The target is glutaredoxin: MDVNERIKAVLAEHPIVLFMKGTPEFPMCGFSSRAAQALNESHAQFHAVNVLADPEIRAALPHYANWPTFPQLFIQGELIGGCDIVEDLKASGELARMAADVAGASHA

The starting antibody Fv, with its heavy chain (HC) and light chain (LC) each numbered sequentially: VH: QVQLVQSGAEVKKPGASVKVSCKAFGYTFTSYVIHWVRQAPGQGLEWVGWIRPLSGKTNYAQKFQGRVTMTRDTSISTAYMELSRLRSDDTAVYYCARSKTPYVAPRYMDYWGQGTMVTVSS VL: DIQMTQSPSSVSASVGDRVTIACRASQSVLKNLNWYQQRPGKAPQLLIYAADKLQSGVPSRFSGSGSGTDFTLTINSLQPEDFATYYCQQGISDPFTFGGGTKLEIK

Structure prediction before any mutation:
Amino acid sequence: MDVNERIKAVLAEHPIVLFMKGTPEFPMCGFSSRAAQALNESHAQFHAVNVLADPEIRAALPHYANWPTFPQLFIQGELIGGCDIVEDLKASGELARMAADVAGASHA
Amino acid sequence: QVQLVQSGAEVKKPGASVKVSCKAFGYTFTSYVIHWVRQAPGQGLEWVGWIRPLSGKTNYAQKFQGRVTMTRDTSISTAYMELSRLRSDDTAVYYCARSKTPYVAPRYMDYWGQGTMVTVSS
Amino acid sequence: DIQMTQSPSSVSASVGDRVTIACRASQSVLKNLNWYQQRPGKAPQLLIYAADKLQSGVPSRFSGSGSGTDFTLTINSLQPEDFATYYCQQGISDPFTFGGGTKLEIK
């Protein structure tokens, strides 16, 4: 399967996806750790993709999303941003609201 | 109709400060980043910085660090840019512009204010 | 800072002509390259975002292409309202720098 189709499939299957270095339990990069922590503290249910375990996705995602660095947070298939944007949204309470909206839509 | 309406022209002396306002209409003000961009007479466009209205977080071009302050009043959907210790080379039209997408990296500017001329002369 | 270089600095053309404007970044911006039109005495207006995506309400005679460092704005079949100054701008990192502009003048 083409790597872009694999990315689309992950984004279609999961409402909230974090592409990160490592896993939420064992992050391998400080930026990835901070983004995962912001999501956890916002009580967001999310799917993590460890790009260190998937070199094809790691190489392709910057072009796919037009965003050069990791982590990358997607909500409903749309790029939200990297670590600094995710932390801003967490600090303002907006990340929790966005996550709750997605959870509400999924249960409706 | 998304619209950004800016305050009127200002004439200032070197060393003074100026505060330009940008009032937003037709969209949810707190969801979109506001950029500030300036244009000296006959010159190109220069990015000054941005503000996220919901949180008040800012990011300034290094050239303006320590001289620029961007604020907002969410109750009246208005962003502000204040530039201090003005010099003659700060003479420019100052524009506010909205990011194209809500909550995303502020990389696009889809709606612009009409501009505010700031003239700094002795 | 990422330097944005536009060429030419000005171009003279007739209604109905096809015009291309080039923009080069000092390092890769992926497709984070935007084009703005500025008519005399007016604020800039977004034409093209993400290198090749047309902003809502922009006529289809405008198109953008490129990725990485080299980008092109193309205007097919110039109209009288297209005589303006055009700016590219990179949106990948602060400061979000602009090209020096290309003035499109009637021949």
């Amino acid at each position: 399967m083409d790597v872009n189709e694999r990315i689309k499939a992950v984004l279609a299957e999961h409402p909230i996806v974090l592409f990160m270095k490592g896993t939420p339990e064992f992050p391998m990069c400080g930026f990835s750790s901070r983004a995962a922590q912001a999501l956890n503290e916002s009580h967001a249910q999310f799917h993590a993709v460890n790009v260190l375990a998937d070199p094809e996705i790691r190489a392709a995602l910057p072009h796919y999303a037009n965003w050069p660095t990791f982590p990358q947070l997607f909500i409903q298939g749309e790029l939200i941003g990297g670590c600094d944007i995710v932390e801003d949204l967490k600090a303002s309470g907006e990340l929790a609201r966005m996550a709750a909206d997605v959870a509400g839509a999924s249960h409706a | 109709q998304v619209q950004l309406v800016q305050s009127g022209a200002e004439v200032k002396k070197p060393g003074a400060s100026v505060k330009v306002s940008c009032k937003a209409f037709g969209y949810t003000f707190t969801s979109y980043v506001i950029h500030w961009v300036r244009q000296a007479p006959g010159q190109g466009l220069e990015w000054v910085g941005w503000i996220r209205p919901l949180s008040g977080k800012t990011n300034y071009a290094q050239k303006f660090q320590g001289r620029v302050t961007m604020t907002r009043d969410t109750s009246i959907s208005t962003a502000y840019m204040e530039l201090s210790r003005l010099r003659s080379d700060d003479t420019a039209v100052y524009y506010c512009a909205r990011s194209k997408t809500p909550y995303v990296a502020p990389r696009y500017m889809d709606y612009w204010g009409q501009g505010t001329m700031v003239t700094v002369s002795s | 800072d990422i330097q944005m270089t536009q060429s030419p600095s000005s171009v003279s053309a007739s209604v109905g002509d096809r015009v291309t404007i080039a923009c080069r970044a000092s390092q890769s911006v992926l497709k984070n390259l935007n084009w703005y039109q500025q008519r005399p005495g007016k604020a800039p207006q977004l034409l093209i975002y993400a290198a090749d995506k047309l902003q809502s309400g922009v006529p289809s005679r405008f198109s953008g292409s490129g990725s990485g460092t080299d980008f092109t704005l193309t205007i097919n079949s110039l109209q009288p309202e297209d005589f303006a100054t055009y700016y590219c701008q990179q949106g990948i990192s602060d400061p979000f720098t602009f090209g020096g502009g290309t003035k499109l003048e009637i021949k």

All structures and outcomes here come from comparing computed predictions, not from measurement.

Taken together, HC Y103→D, LC V29→Y and LC N32→E are predicted to strongly disfavor binding relative to the start. HC Y103 lies against target L89, E94 and M98 and hydrogen-bonds to E94. LC N32 hydrogen-bonds to target N66, which LC V29 only grazes. The mutant cannot be placed reliably, but aspartate seems a poor match for a greasy patch beside a glutamate.

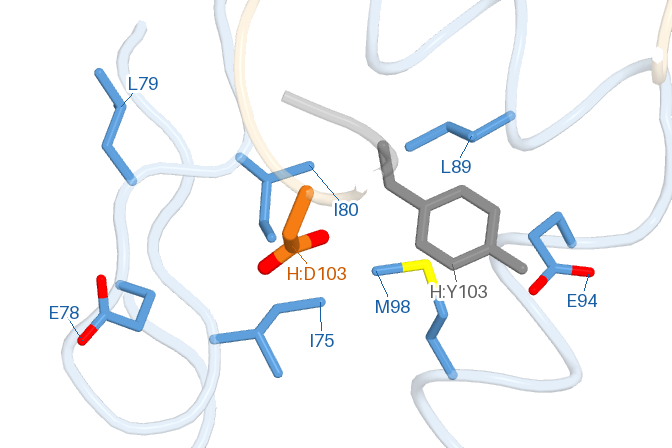
HC Y103→D overlaid on the starting pose near target L89, E94 and M98, with the old side chain gray, the new one orange and target residues blue. The close-ups each come from a single predicted structure, whose polar contacts are dashed; the description keeps to bonds found in a majority of the models.

Against the starting design, HC Y108→N, LC L30→Y and LC K31→Y compute as strongly negative for binding. LC L30 nestles among target P62, H63, N66 and P68, the LC K31 backbone hydrogen-bonds to N66, and HC Y108 brushes that same residue. Adjacent tyrosines may crowd this stretch, though the mutant's pose is uncertain.

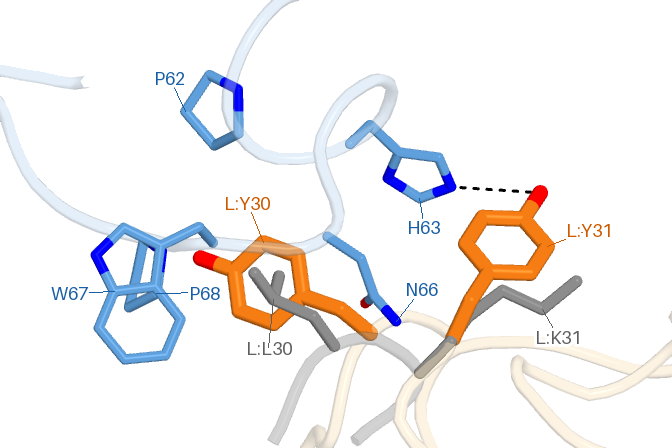
LC L30→Y and LC K31→Y beside target P62, H63, N66 and P68.

The sequence containing HC K57→R, HC V104→S and HC A105→P is predicted to bind more tightly and becomes the best design so far. HC R57 forms a salt bridge with target D88, which the lysine hardly reaches, and HC S55 gains a hydrogen bond to D88. HC S104 turns a glancing contact into a hydrogen bond with the target L79 backbone. HC P105 keeps alanine's contact with target W67 and adds G81 and I85. Any of these may contribute.

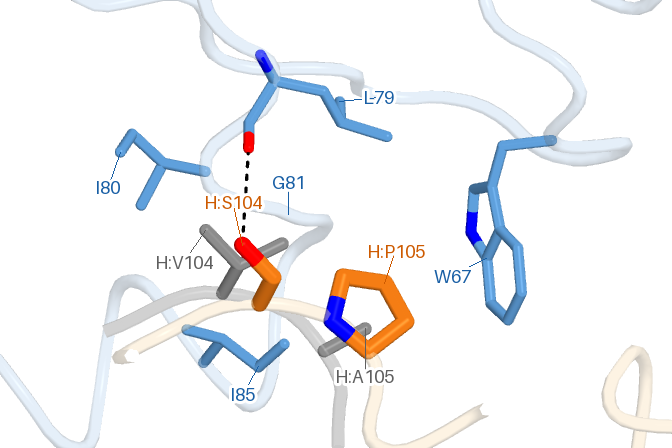
HC A105→P and HC V104→S near target W67, L79, G81 and I85.

With HC P105→V, HC R107→V and LC L30→I, predicted binding moves sharply downward. These swaps remove the proline's fit and the arginine that rests on target W67 and hydrogen-bonds to the N66 backbone. They also reshape the side chain beside target P62 and P68. No dependable pose shows which change matters.

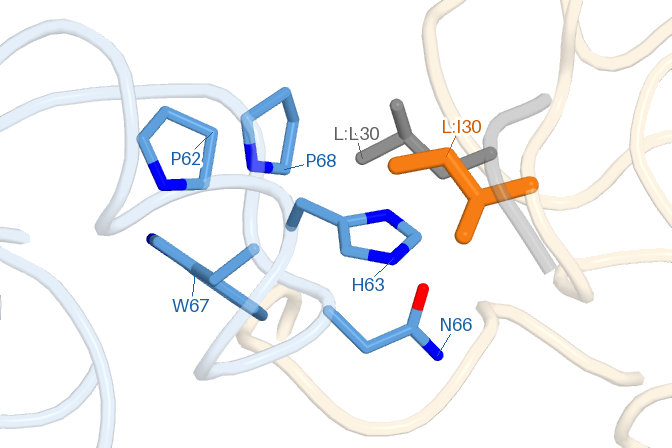
LC L30→I among target P62, N66, W67 and P68.

The predicted affinity of the HC R107→V, LC K31→H mutant sinks far below the best design so far. Valine cannot reproduce arginine's hydrogen bond to target N66, whereas histidine could in principle keep the backbone bond of LC K31. That suggests a cost from losing arginine, but the swaps are not separated and the new contacts are unresolved.

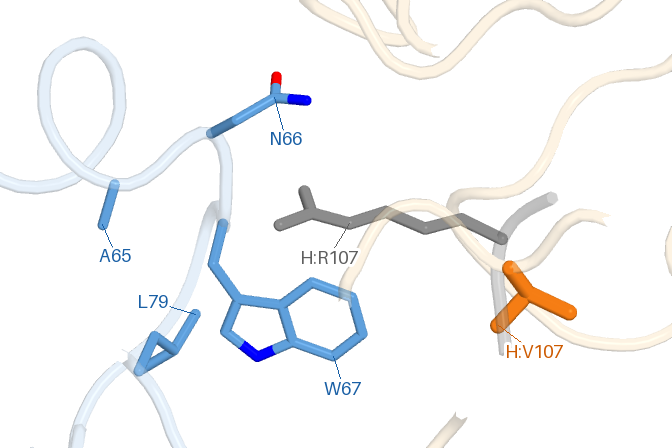
HC R107→V near target N66 and W67.

Applied to this binder, HC S55→V, HC R107→L and LC L30→M are predicted to be detrimental. HC V55 touches target D88 and S92 but gives up serine's hydrogen bond, and HC L107 keeps none of arginine's contacts. LC M30 covers much the same patch as leucine, trading target W67 for H63. The lost polar contacts are a plausible cause.

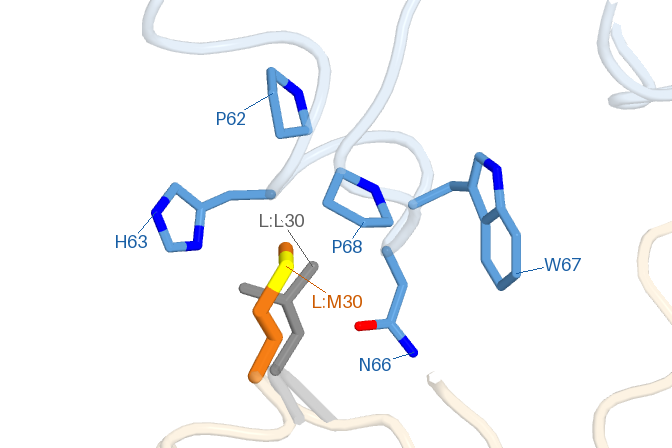
LC L30→M beside target P62, H63, N66 and P68.

As a set, HC L54→I, HC P106→Y and HC Y108→I appear to favor binding in the prediction, and all are carried forward. Where proline has no stable contact, HC Y106 lies against target N66, W67 and L79 and hydrogen-bonds to the A65 backbone. HC I54 keeps target S92 and adds E94, while HC I108 loses a faint touch on N66. The gains seem to outweigh the loss of the HC S104 hydrogen bond and of HC R107's contacts with target N66 and W67.

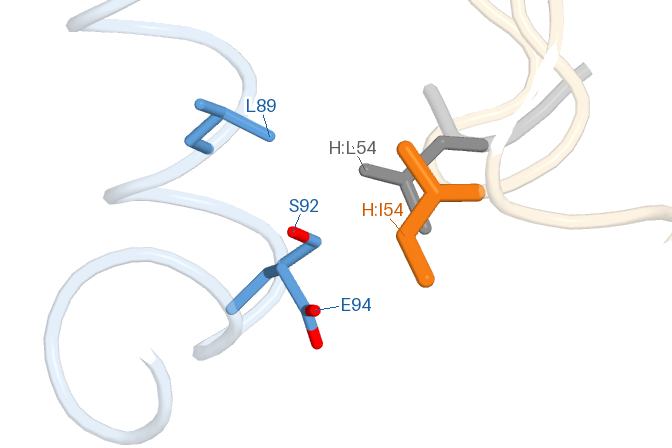
HC L54→I near target L89, S92 and E94.

Compared with the best design so far, HC Y103→F, LC K31→Y and LC N32→Y compute as strongly negative. Phenylalanine lacks the hydroxyl that bonds to target E94, and bulky rings replace the LC residues that hold target N66. Either could hurt, but the mutant's placement is too uncertain to tell.

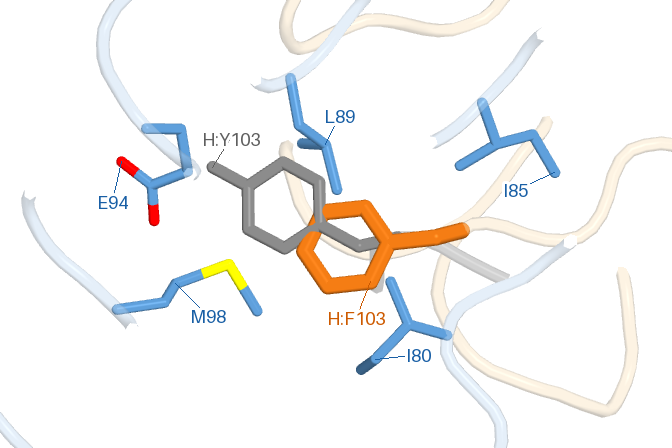
HC Y103→F near target L89, E94 and M98.

The sequence containing HC I54→Y and LC N32→Y is expected to bind far more loosely. HC I54 sits against target S92 and E94, and the small LC N32 amide bonds to both the backbone and side chain of target N66. Tyrosine probably cannot copy that arrangement, though no trustworthy pose confirms this.

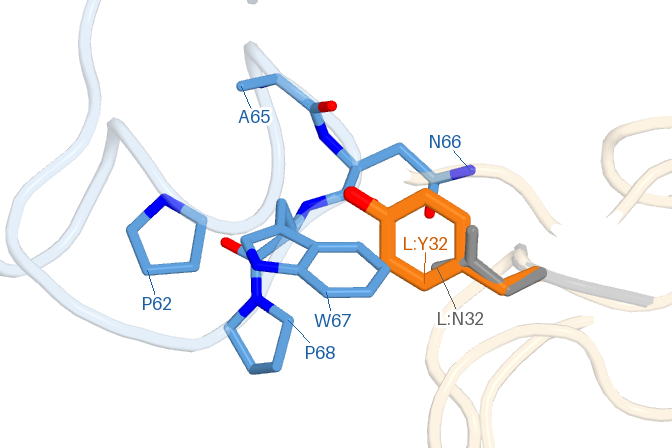
LC N32→Y overlaid on the earlier pose near target A65, N66 and W67.

For HC V33→T with HC T101→R, the predicted direction of binding is upward, and both swaps are kept. HC R101 reaches target E78 to form a salt bridge, where threonine has no lasting contact. HC position 33 has none before or after. The charge pair is the visible explanation, although neither swap is tested alone.

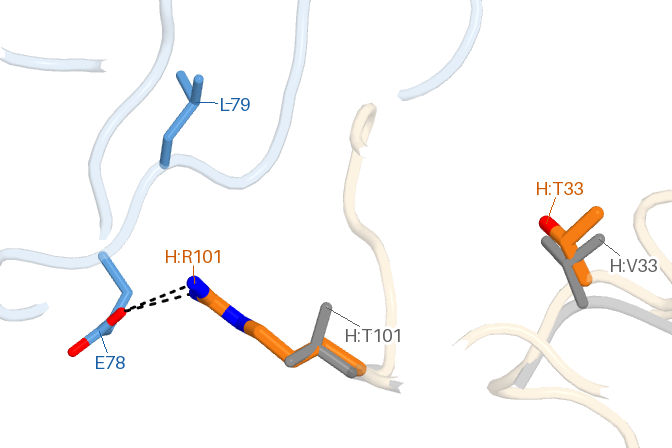
HC T101→R and HC V33→T with target E78 and L79.

The modelled affinity of the HC S31→K, LC V29→I mutant stays about level with the best design so far, and it is not adopted. Neither residue at HC position 31 engages the target steadily, and LC I29 skims target N66 as valine does. HC R52, I54 and S55 lose some packing around target D88 and S92, apparently at little net cost.

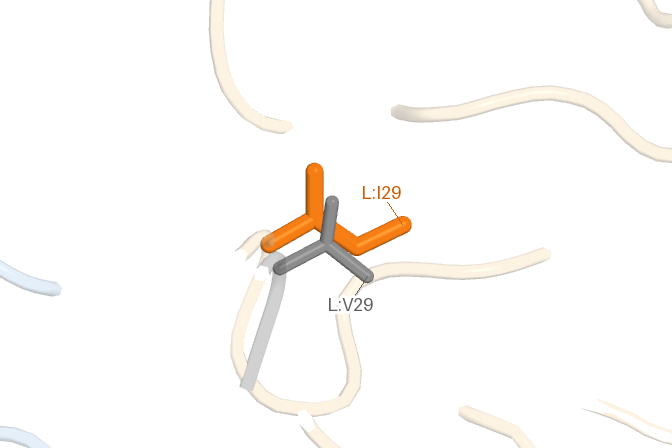
LC V29→I, with no target residue close enough to draw.

In this binder, HC M109→L, HC D110→A and LC F96→L are predicted to be beneficial, and they are carried forward. None of these positions holds a contact with the target before or after, and HC R52 loses some packing against target D88. The contacts do not explain the gain.

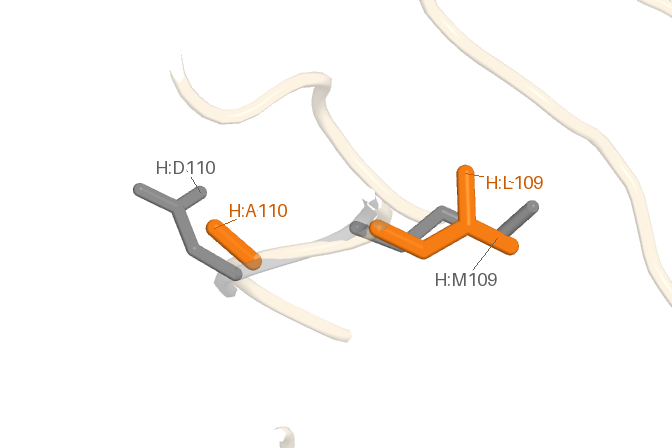
HC M109→L and HC D110→A, with no target residue close enough to draw.

Together, HC Y103→F, HC R107→T and LC K31→D are predicted to strongly disfavor binding. HC F103 still covers target L89, E94 and M98 but loses the hydrogen bond to E94. HC R107 again rests on target W67 in the best design so far, a contact threonine lacks. LC D31 keeps the backbone bond to target N66, though its reversed charge may suit this acidic target poorly.

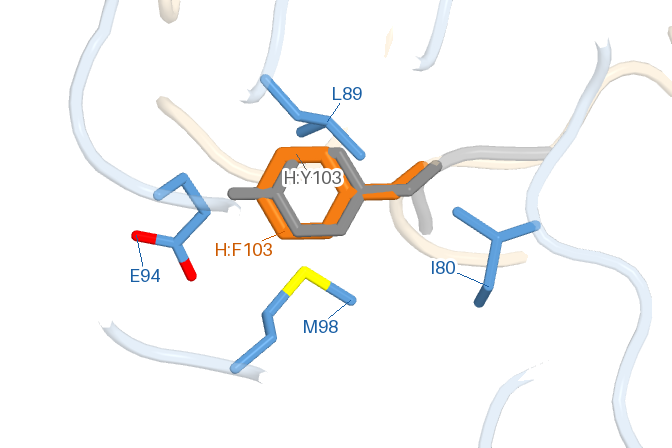
HC Y103→F against target I80, L89, E94 and M98.

Set against the best design so far, HC S104→T, HC P105→A and HC Y106→P give a strongly negative computed outcome. HC T104 is as peripheral as serine. HC A105 and P106 retain only target W67, giving up N66, L79, G81, I85 and the bond to A65. The loss probably reflects how much less surface these smaller residues cover.

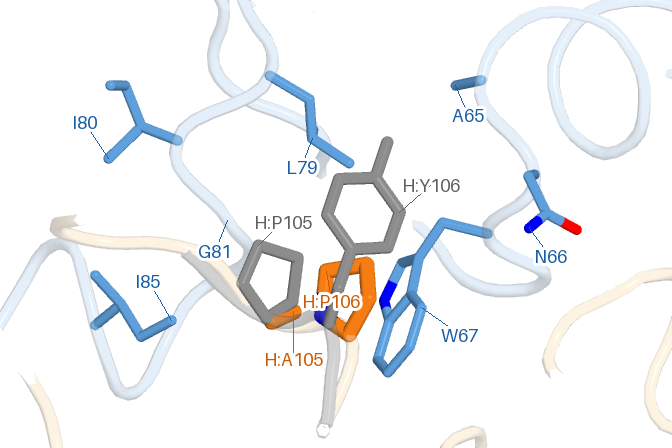
HC P105→A and HC Y106→P near target A65, W67, L79 and I85.

The sequence containing HC R52→Y, HC S55→H and LC L30→Q is predicted to bind much more loosely. It removes the arginine that bridges target D84 and D88 and the serine that bonds to D88. It also replaces the leucine between target P62 and P68 with a polar amide. The new contacts cannot be assigned with confidence.

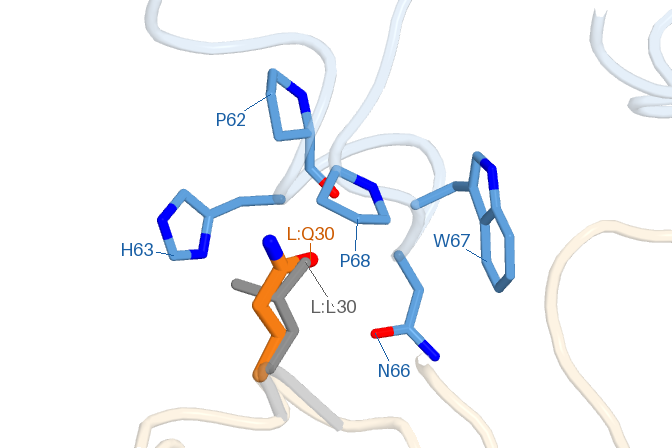
LC L30→Q overlaid on the earlier pose near target P62, N66, W67 and P68.

The expected affinity of the HC I54→M, HC S104→N, HC Y106→F mutant falls below the best design so far. HC M54 keeps target S92 but loses E94, and HC N104 remains marginal. HC F106 preserves the ring's packing without the bond to the target A65 backbone, suggesting that the hydroxyl may contribute.

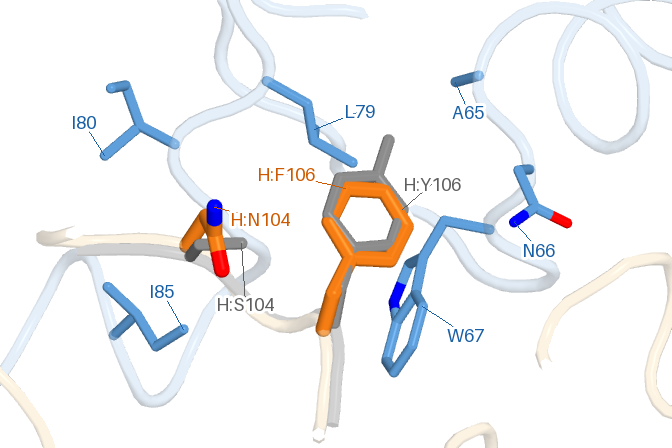
HC Y106→F and HC S104→N near target A65, N66, W67 and L79.

The best design overall carries HC V33→T, L54→I, K57→R, T101→R, V104→S, A105→P, P106→Y, Y108→I, M109→L and D110→A, plus LC F96→L. Its interface is confidently modelled, and it is predicted to bind far better than the start.

Its sequence is: VH: QVQLVQSGAEVKKPGASVKVSCKAFGYTFTSYTIHWVRQAPGQGLEWVGWIRPISGRTNYAQKFQGRVTMTRDTSISTAYMELSRLRSDDTAVYYCARSKRPYSPYRILAYWGQGTMVTVSS VL: DIQMTQSPSSVSASVGDRVTIACRASQSVLKNLNWYQQRPGKAPQLLIYAADKLQSGVPSRFSGSGSGTDFTLTINSLQPEDFATYYCQQGISDPLTFGGGTKLEIK

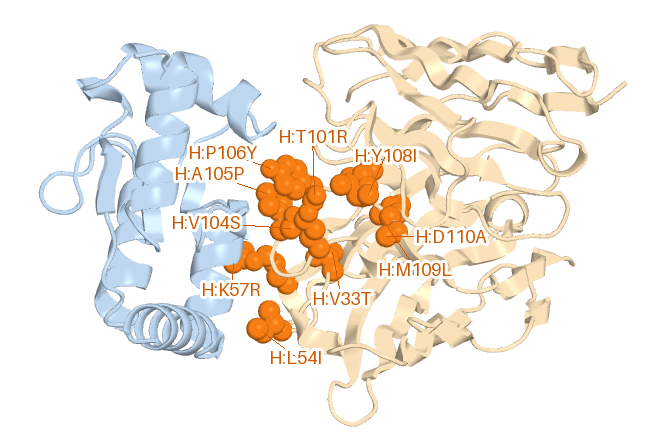
The final complex, with the target pale blue, the binder pale orange and side chains that differ from the start as orange spheres.

The predictions favor a binder that meets acidic target D84 and D88 with arginines at HC 52 and 57 and a small hydrogen-bonding serine at HC 55. Arginine at HC 101 may help near target E78, although that bridge is not among the final contacts. They favor tyrosines at HC 103, on target L89, E94 and M98, and at HC 106, on target A65 to W67 and L79, where each both packs and hydrogen-bonds. Nonpolar residues fill out the surface: HC P105 against target W67, L79, G81 and I85, HC I54 by S92 and E94, and LC L30 and I92 at P68. LC N32 and the LC K31 backbone hold target N66, while HC R107 covers W67.

The predictions argue against tyrosines at LC 30 to 32, removing the hydroxyl at HC 103 or 106, and replacing HC P105, HC R107 or LC L30. Every mutant combines swaps, so these preferences are inferred from groups of changes.